Researcher: The target is the bacterial UPF0251 protein GX480_07090.

Target sequence: MPRRKKCRRVGFIPSNQLFYPQNHSEEEVTLQIEEVEAIRLSDLEQMEQNEAAEMMNISRGTFQRIIKSARQKVADALINGKTIHIGGGHFELAEGGQGMCRRRRFRGGRG

Starting minibinder, 67 residues: MSEEEKISAAELKELAKKAAEEAKEKGQPGELFDILLASLATTLAENFPKEEAEKLFQKAVKRWTGS

Co-folded model of the target and the binder:
Amino acid sequence: MPRRKKCRRVGFIPSNQLFYPQNHSEEEVTLQIEEVEAIRLSDLEQMEQNEAAEMMNISRGTFQRIIKSARQKVADALINGKTIHIGGGHFELAEGGQGMCRRRRFRGGRG
Amino acid sequence: MSEEEKISAAELKELAKKAAEEAKEKGQPGELFDILLASLATTLAENFPKEEAEKLFQKAVKRWTGS
Repeated sequence: MPRRKKCRRVGFIPSNQLFYPQNHSEEEVTLQIEEVEAIRLSDLEQMEQNEAAEMMNISRGTFQRIIKSARQKVADALINGKTIHIGGGHFELAEGGQGMCRRRRFRGGRG
Repeated sequence: MSEEEKISAAELKELAKKAAEEAKEKGQPGELFDILLASLATTLAENFPKEEAEKLFQKAVKRWTGS
């Protein structure tokens, strides 16, 4: 049986991966997909940290590190007018899944 | 003289929701801006007095929406 590593679950991926302020500079801040999800759950949806960590399939300690980093990066970019690049991270999309990282279905040679 | 009144994270997040709706009307990626502005509001409310937090927030919104 395929063995799965623990995946970080996200429910949202922006369609654009580069976001520019009106007077953008050469400076850039990179937000990982997981960082966007953490602030979405905590700061937008106002979830408690334990619940948000469960939704992302990570420990509370990992969630705390992600949210702290995310908040610092966002404030820096928005206030100082730095381009935001969305990318990186270790995650899976919840979309198309049934709340699991991967299903265990074998569809070997089908005629 | 401005009144020294504390702004809660909830009040600043309400401003963020209004700004995100305006950004959507102007063609900005609304879902991302909802998230980013809520995060900024949380950070500003925790770290700055009301007047400064609102000033910084509005400056950021203008910088990113052109309004």

Where does the binder sit?

Modeller: On a largely hydrophobic target surface that includes F12, F19, V74, L78 and I79, with charged R40, D43 and R71 alongside. The binder's second and third helices make most of the contacts. Every structure and binding effect discussed here is computed, not measured.

Researcher: Take each binder mutant against the running best, initially the starting design. Is W64F better, worse or a tie?

Modeller: A predicted tie, so tryptophan stays. In helix 3, it lies against target F19, Y20, P21, L78, K82 and I84 and hydrogen-bonds to the L78 backbone. Phenylalanine loses that bond and trades K82 and I84 for A77 and G81, suggesting that a smaller aromatic ring suffices.

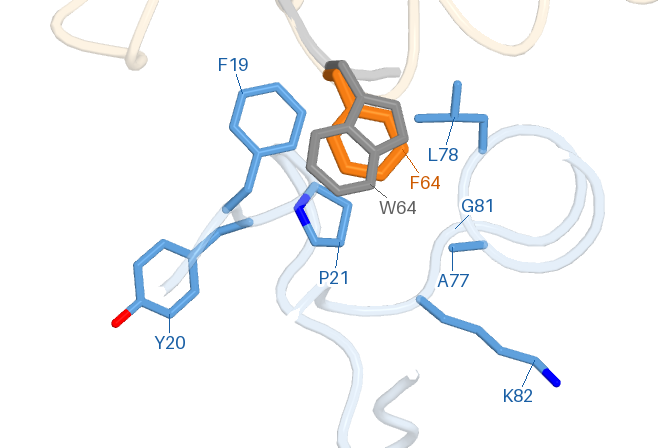
W64F, with the old side chain gray, the new one orange and target residues, including F19, P21 and L78, blue. Only one of the repeated predictions is pictured each time, with dashes for its possible hydrogen bonds; only those that persist from model to model count as bonds in the text.

Researcher: Is binding lost with E31I?

Modeller: No, predicted binding is preserved, though not improved. Either side chain at this helix 2 position touches target F12, so the extra hydrophobicity finds no new partner. E31 stays.

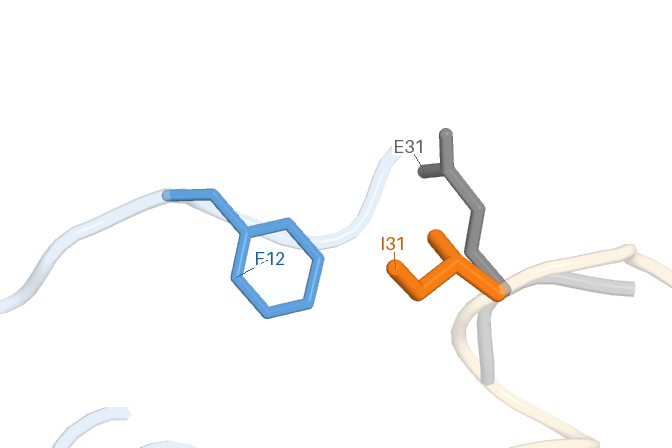
E31I beside target F12.

Researcher: Could you say whether L32M/I35M/L37W is favourable for binding?

Modeller: It is predicted to be neutral and is left behind. Along helix 2, M32 adds target P14 and V36 to leucine's F19 and I86, while W37 firms up a marginal contact with target L78. M35, however, loses target I39. Gains and losses may cancel.

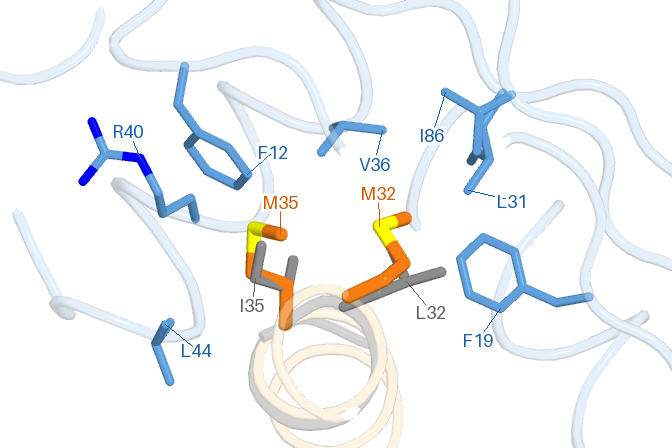
I35M and L32M with target F12, F19, V36, R40 and I86.

Researcher: With L32V/D34W/L44M, should we expect the binder to improve?

Modeller: No, expect no meaningful change, so none is kept. In helix 2, V32 holds target F19 and exchanges I86 for F12 and P14. W34 meets target L44, as aspartate does, and binder position 44 still only grazes target I79.

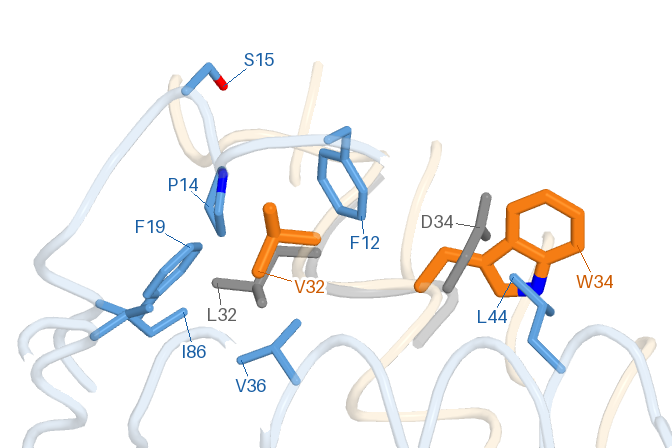
L32V and D34W with target F12, P14, F19, L44 and I86.

Researcher: How would you tag S39I: better, worse or tie?

Modeller: Far worse in the prediction, so serine stays. From helix 2, it nestles against target I39 and D43 and hydrogen-bonds to D43. The mutant has no reliable bound structure, so I can only infer that a branched, nonpolar side chain fits poorly there.

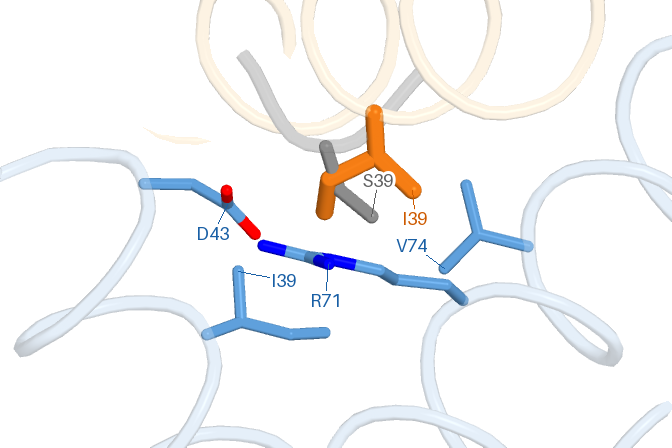
S39I with target I39, D43, R71 and V74.

Researcher: Does W64Y cost any binding?

Modeller: No, modelled binding is about level, and W64 remains. Tyrosine keeps target F19, Y20, P21 and L78, and hydrogen-bonds to the backbones of A77 and K82 instead of L78. Aromatic packing seems to matter more than any particular hydrogen bond.

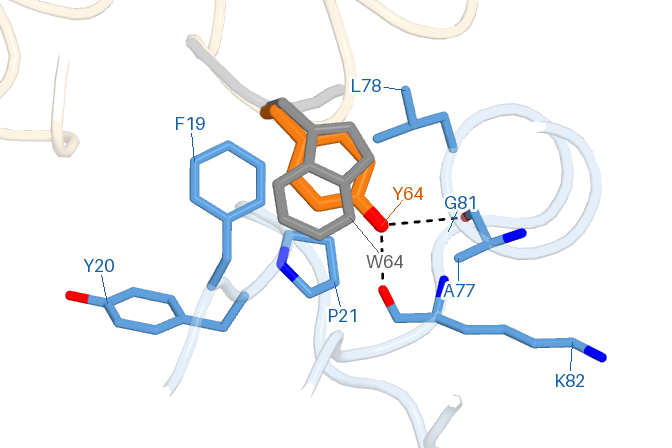
W64Y with target F19, Y20, P21, A77, L78 and K82.

Researcher: Is L56I a favourable change?

Modeller: Neither favourable nor harmful, as computed, so it is not adopted. This helix 3 leucine only brushes target I79. Isomeric isoleucine sits more snugly against it, apparently to little effect.

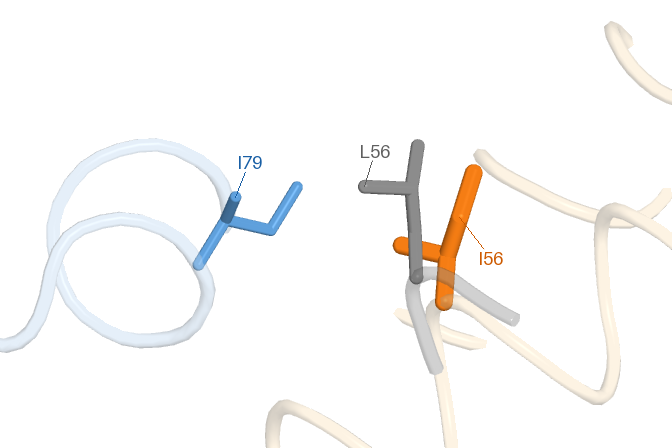
L56I beside target I79.

Researcher: If we introduce S39G, should we expect improvement?

Modeller: No, expect much the same binding, leaving the running best unchanged. Glycine gives up the hydrogen bond to target D43 and most of the contact with target I39 and D43. That bond looks dispensable, which points to poor fit as isoleucine's problem.

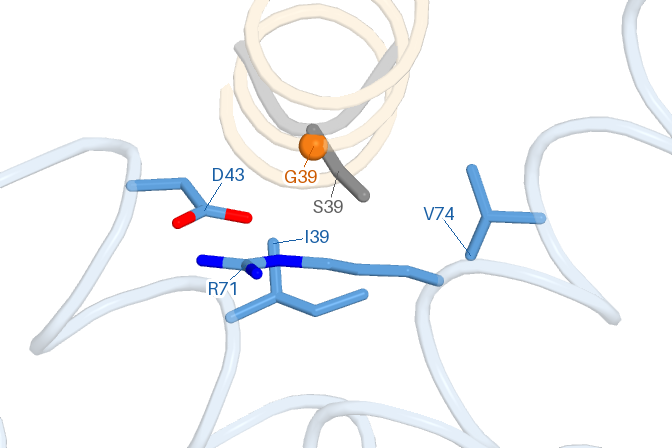
S39G with target I39, D43, R71 and V74.

Researcher: Better, worse or tie for T42V?

Modeller: A computed tie, so threonine stays. Valine has nearly the same shape and rests against target D43 from the same spot in helix 2. The hydroxyl appears unnecessary.

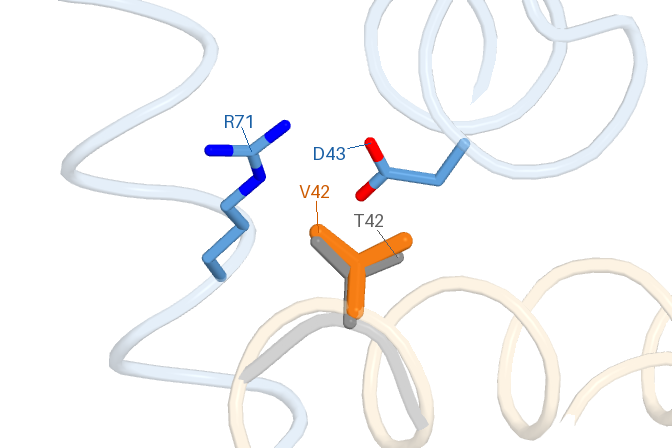
T42V with target D43 and R71.

Researcher: Is binding lost with A38I?

Modeller: No, it is predicted to hold level, and A38 is retained. The larger helix 2 residue meets the same target D43 and L44. Binder E46 gains a salt bridge to target R71 and binder W64 a backbone hydrogen bond to target Q22, but binder I35 loses target F12 and V36, perhaps offsetting both.

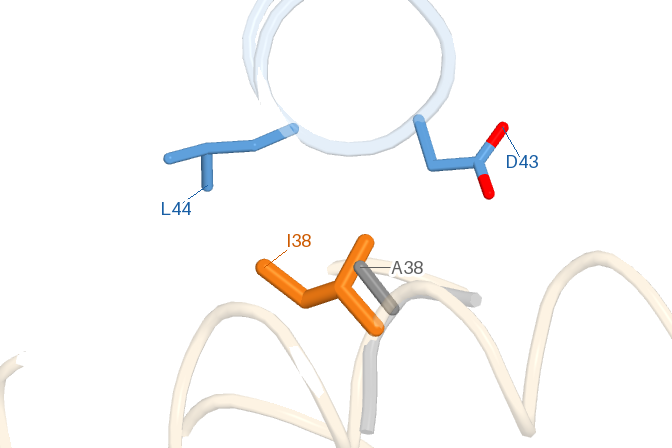
A38I with target D43 and L44.

Researcher: Would you call E31I/L36E/A38G favourable?

Modeller: No, it is predicted to be strongly unfavourable and is discarded. The original helix 2 residues touch target F12, V74 and the D43–L44 pair respectively, while the mutant cannot be placed with confidence. E31I alone is neutral, so plausible causes are a charge buried beside target V74 or glycine loosening the helix. Neither is isolated.

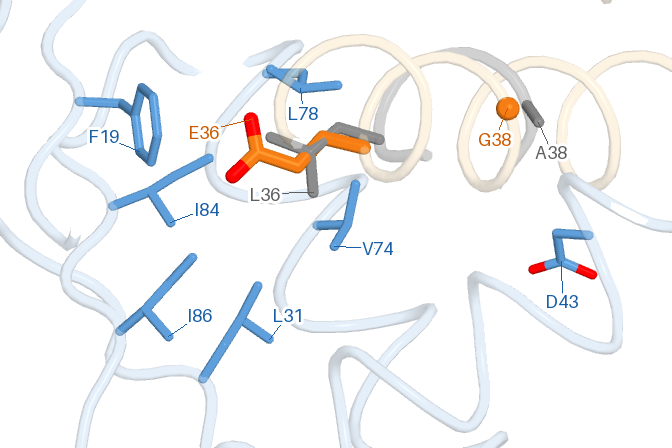
L36E and A38G with target F19, D43, V74 and L78.

Researcher: Should we expect a gain from Q28K/L37M/L44W?

Modeller: No, expect a steep decline, so none carries forward. The binder's loop residue Q28 has no steady partner, and its helix 2 residues L37 and L44 only skim target L78 and I79. The mutant's placement is uncertain, and those sparse contacts do not explain the loss.

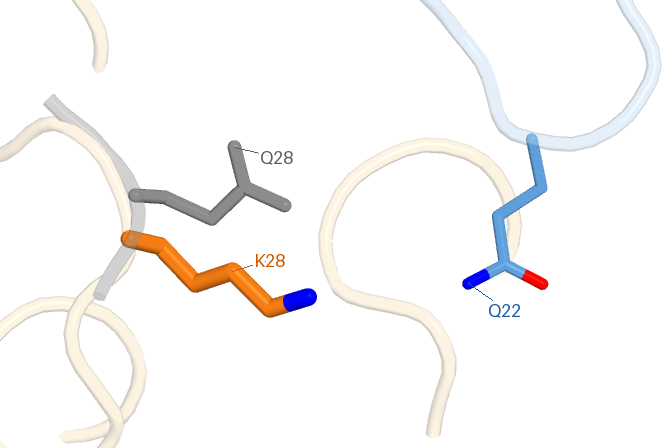
Q28K with target Q22.

Researcher: Which tag fits L32P/S39D/L40Y: better, worse or tie?

Modeller: Tie, by prediction, so the running best stands. In helix 2, P32 adds target P14 and N16, and Y40 keeps leucine's contacts with target A75, L78 and I79. D39 forms a salt bridge with target R71, possibly balancing repulsion from target D43. Proline may be tolerated because it falls near the helix's start.

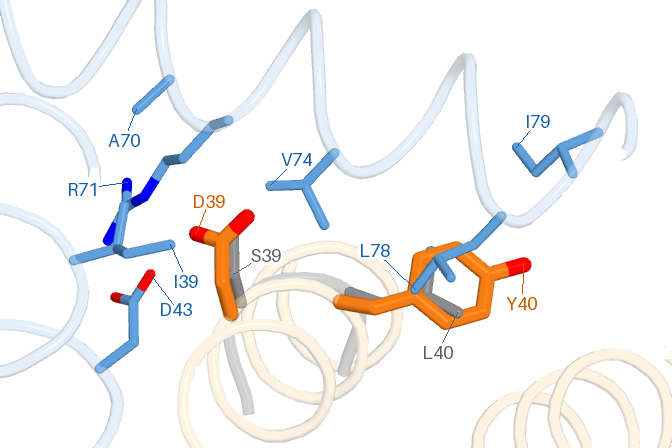
S39D and L40Y with target D43, R71, L78 and I79.

Researcher: Does binding decline with D34M?

Modeller: No, predicted binding improves, making this the running best. Both side chains touch target L44, but flexible, nonpolar methionine plausibly suits leucine better than a carboxylate does. Binder F33 and L36 also reach target F19, and binder R63 bonds to the target N80 backbone, though those contacts appear in tied mutants too. The mutant containing D34W ties, so removing the charge may not be enough.

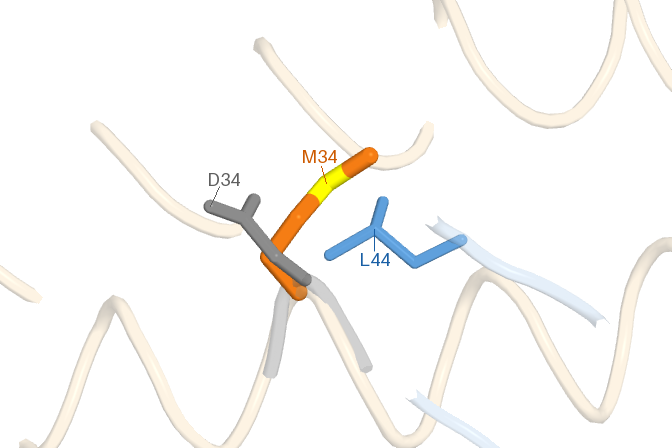
D34M beside target L44.

Researcher: On that background, is I35A/L40E/R63S favourable?

Modeller: No, computed binding is far worse, so only D34M is kept. Shrinking binder I35 loses target F12, V36 and I39, leaving R40. Binder E40 loses target I79 and puts a charge against nonpolar A75 and L78. In helix 3, S63 loses arginine's hydrogen bonds to the target I79 and N80 backbones. Lost hydrophobic packing is a likely cause, though the mutations' effects cannot be separated.

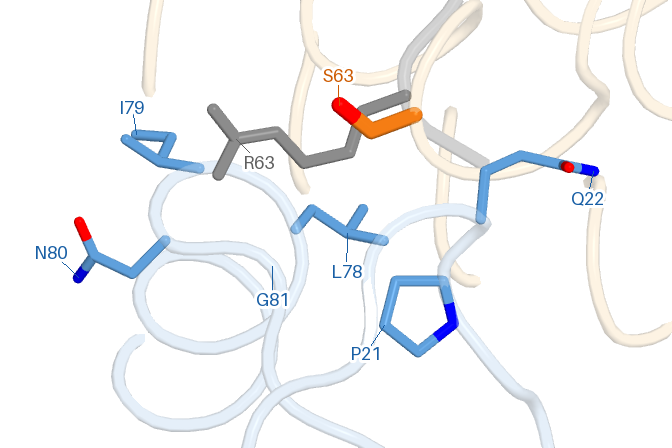
R63S with target Q22, I79, N80 and G81.

Researcher: If we introduce K13R/S39G/R63I, should the binder improve?

Modeller: Yes, improvement is expected, and all three join D34M in the running best. In helix 1, R13 touches and hydrogen-bonds to target Q46, replacing lysine's bond to the target D43 backbone. G39 drops serine's bond to D43. I63 keeps the backbone pairing with target Q22 but loses I79, N80 and G81. S39G alone ties on the earlier background, and no single mutation can take the credit.

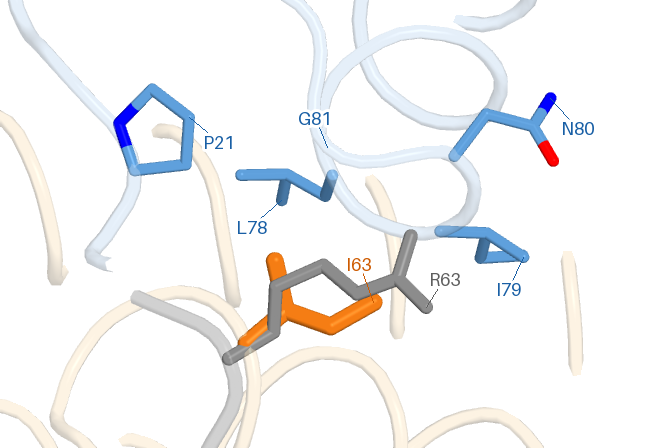
R63I with target P21, I79, N80 and G81.

Researcher: Against this running best, is W64F better, worse or a tie?

Modeller: Again a predicted tie, so tryptophan stays. Phenylalanine keeps target F19, Y20, P21 and L78 but lacks the hydrogen bond to the L78 backbone, and binder L32 slips away from target F19. The shared ring contacts again seem sufficient.

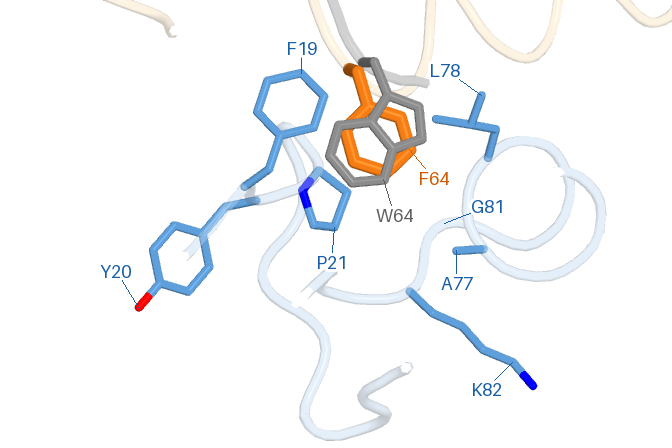
W64F with target F19, Y20, P21, A77, L78 and G81.

Researcher: Which design is best overall?

Modeller: The one carrying K13R/D34M/S39G/R63I. It is predicted to bind far better than the start, with a confidently modelled interface.

Final sequence: MSEEEKISAAELRELAKKAAEEAKEKGQPGELFMILLAGLATTLAENFPKEEAEKLFQKAVKIWTGS

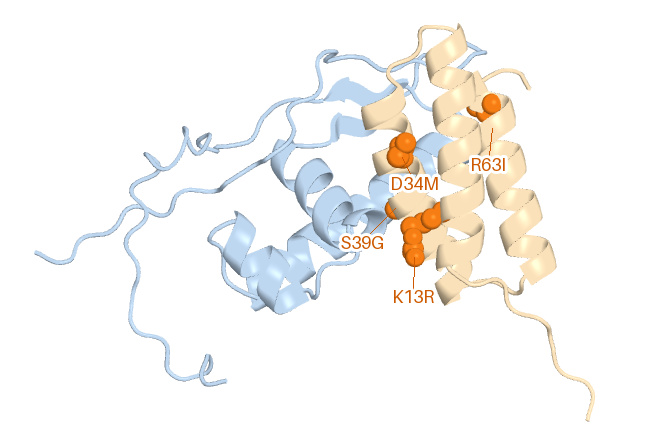
The final complex, with the target pale blue, the binder pale orange and side chains that differ from the start as orange spheres.

Researcher: What does this target want from a binder?

Modeller: The predictions favour a hydrophobic face on helix 2. Binder L32 covers target P14, F19 and I86; binder I35 covers target F12, V36 and I39; binder L36 meets target F19 and V74; and binder L40 lies on target A75, L78 and I79. Methionine at 34, against target L44, is the only single mutation that improves predicted binding.

On helix 3, they support an aromatic residue at 64 against target F19, Y20, P21 and L78, with tryptophan, phenylalanine and tyrosine serving about equally. Arginine at 13, reaching target Q46, is favoured together with glycine at 39 and isoleucine at 63. The nonpolar replacements tried singly at 31, 38, 42 and 56 add little.

They argue against isoleucine at binder position 39. Less directly, since the evidence comes from combined mutations, they also discourage glutamate at 36 or 40, trimming I35, and Q28K/L37M/L44W as a set.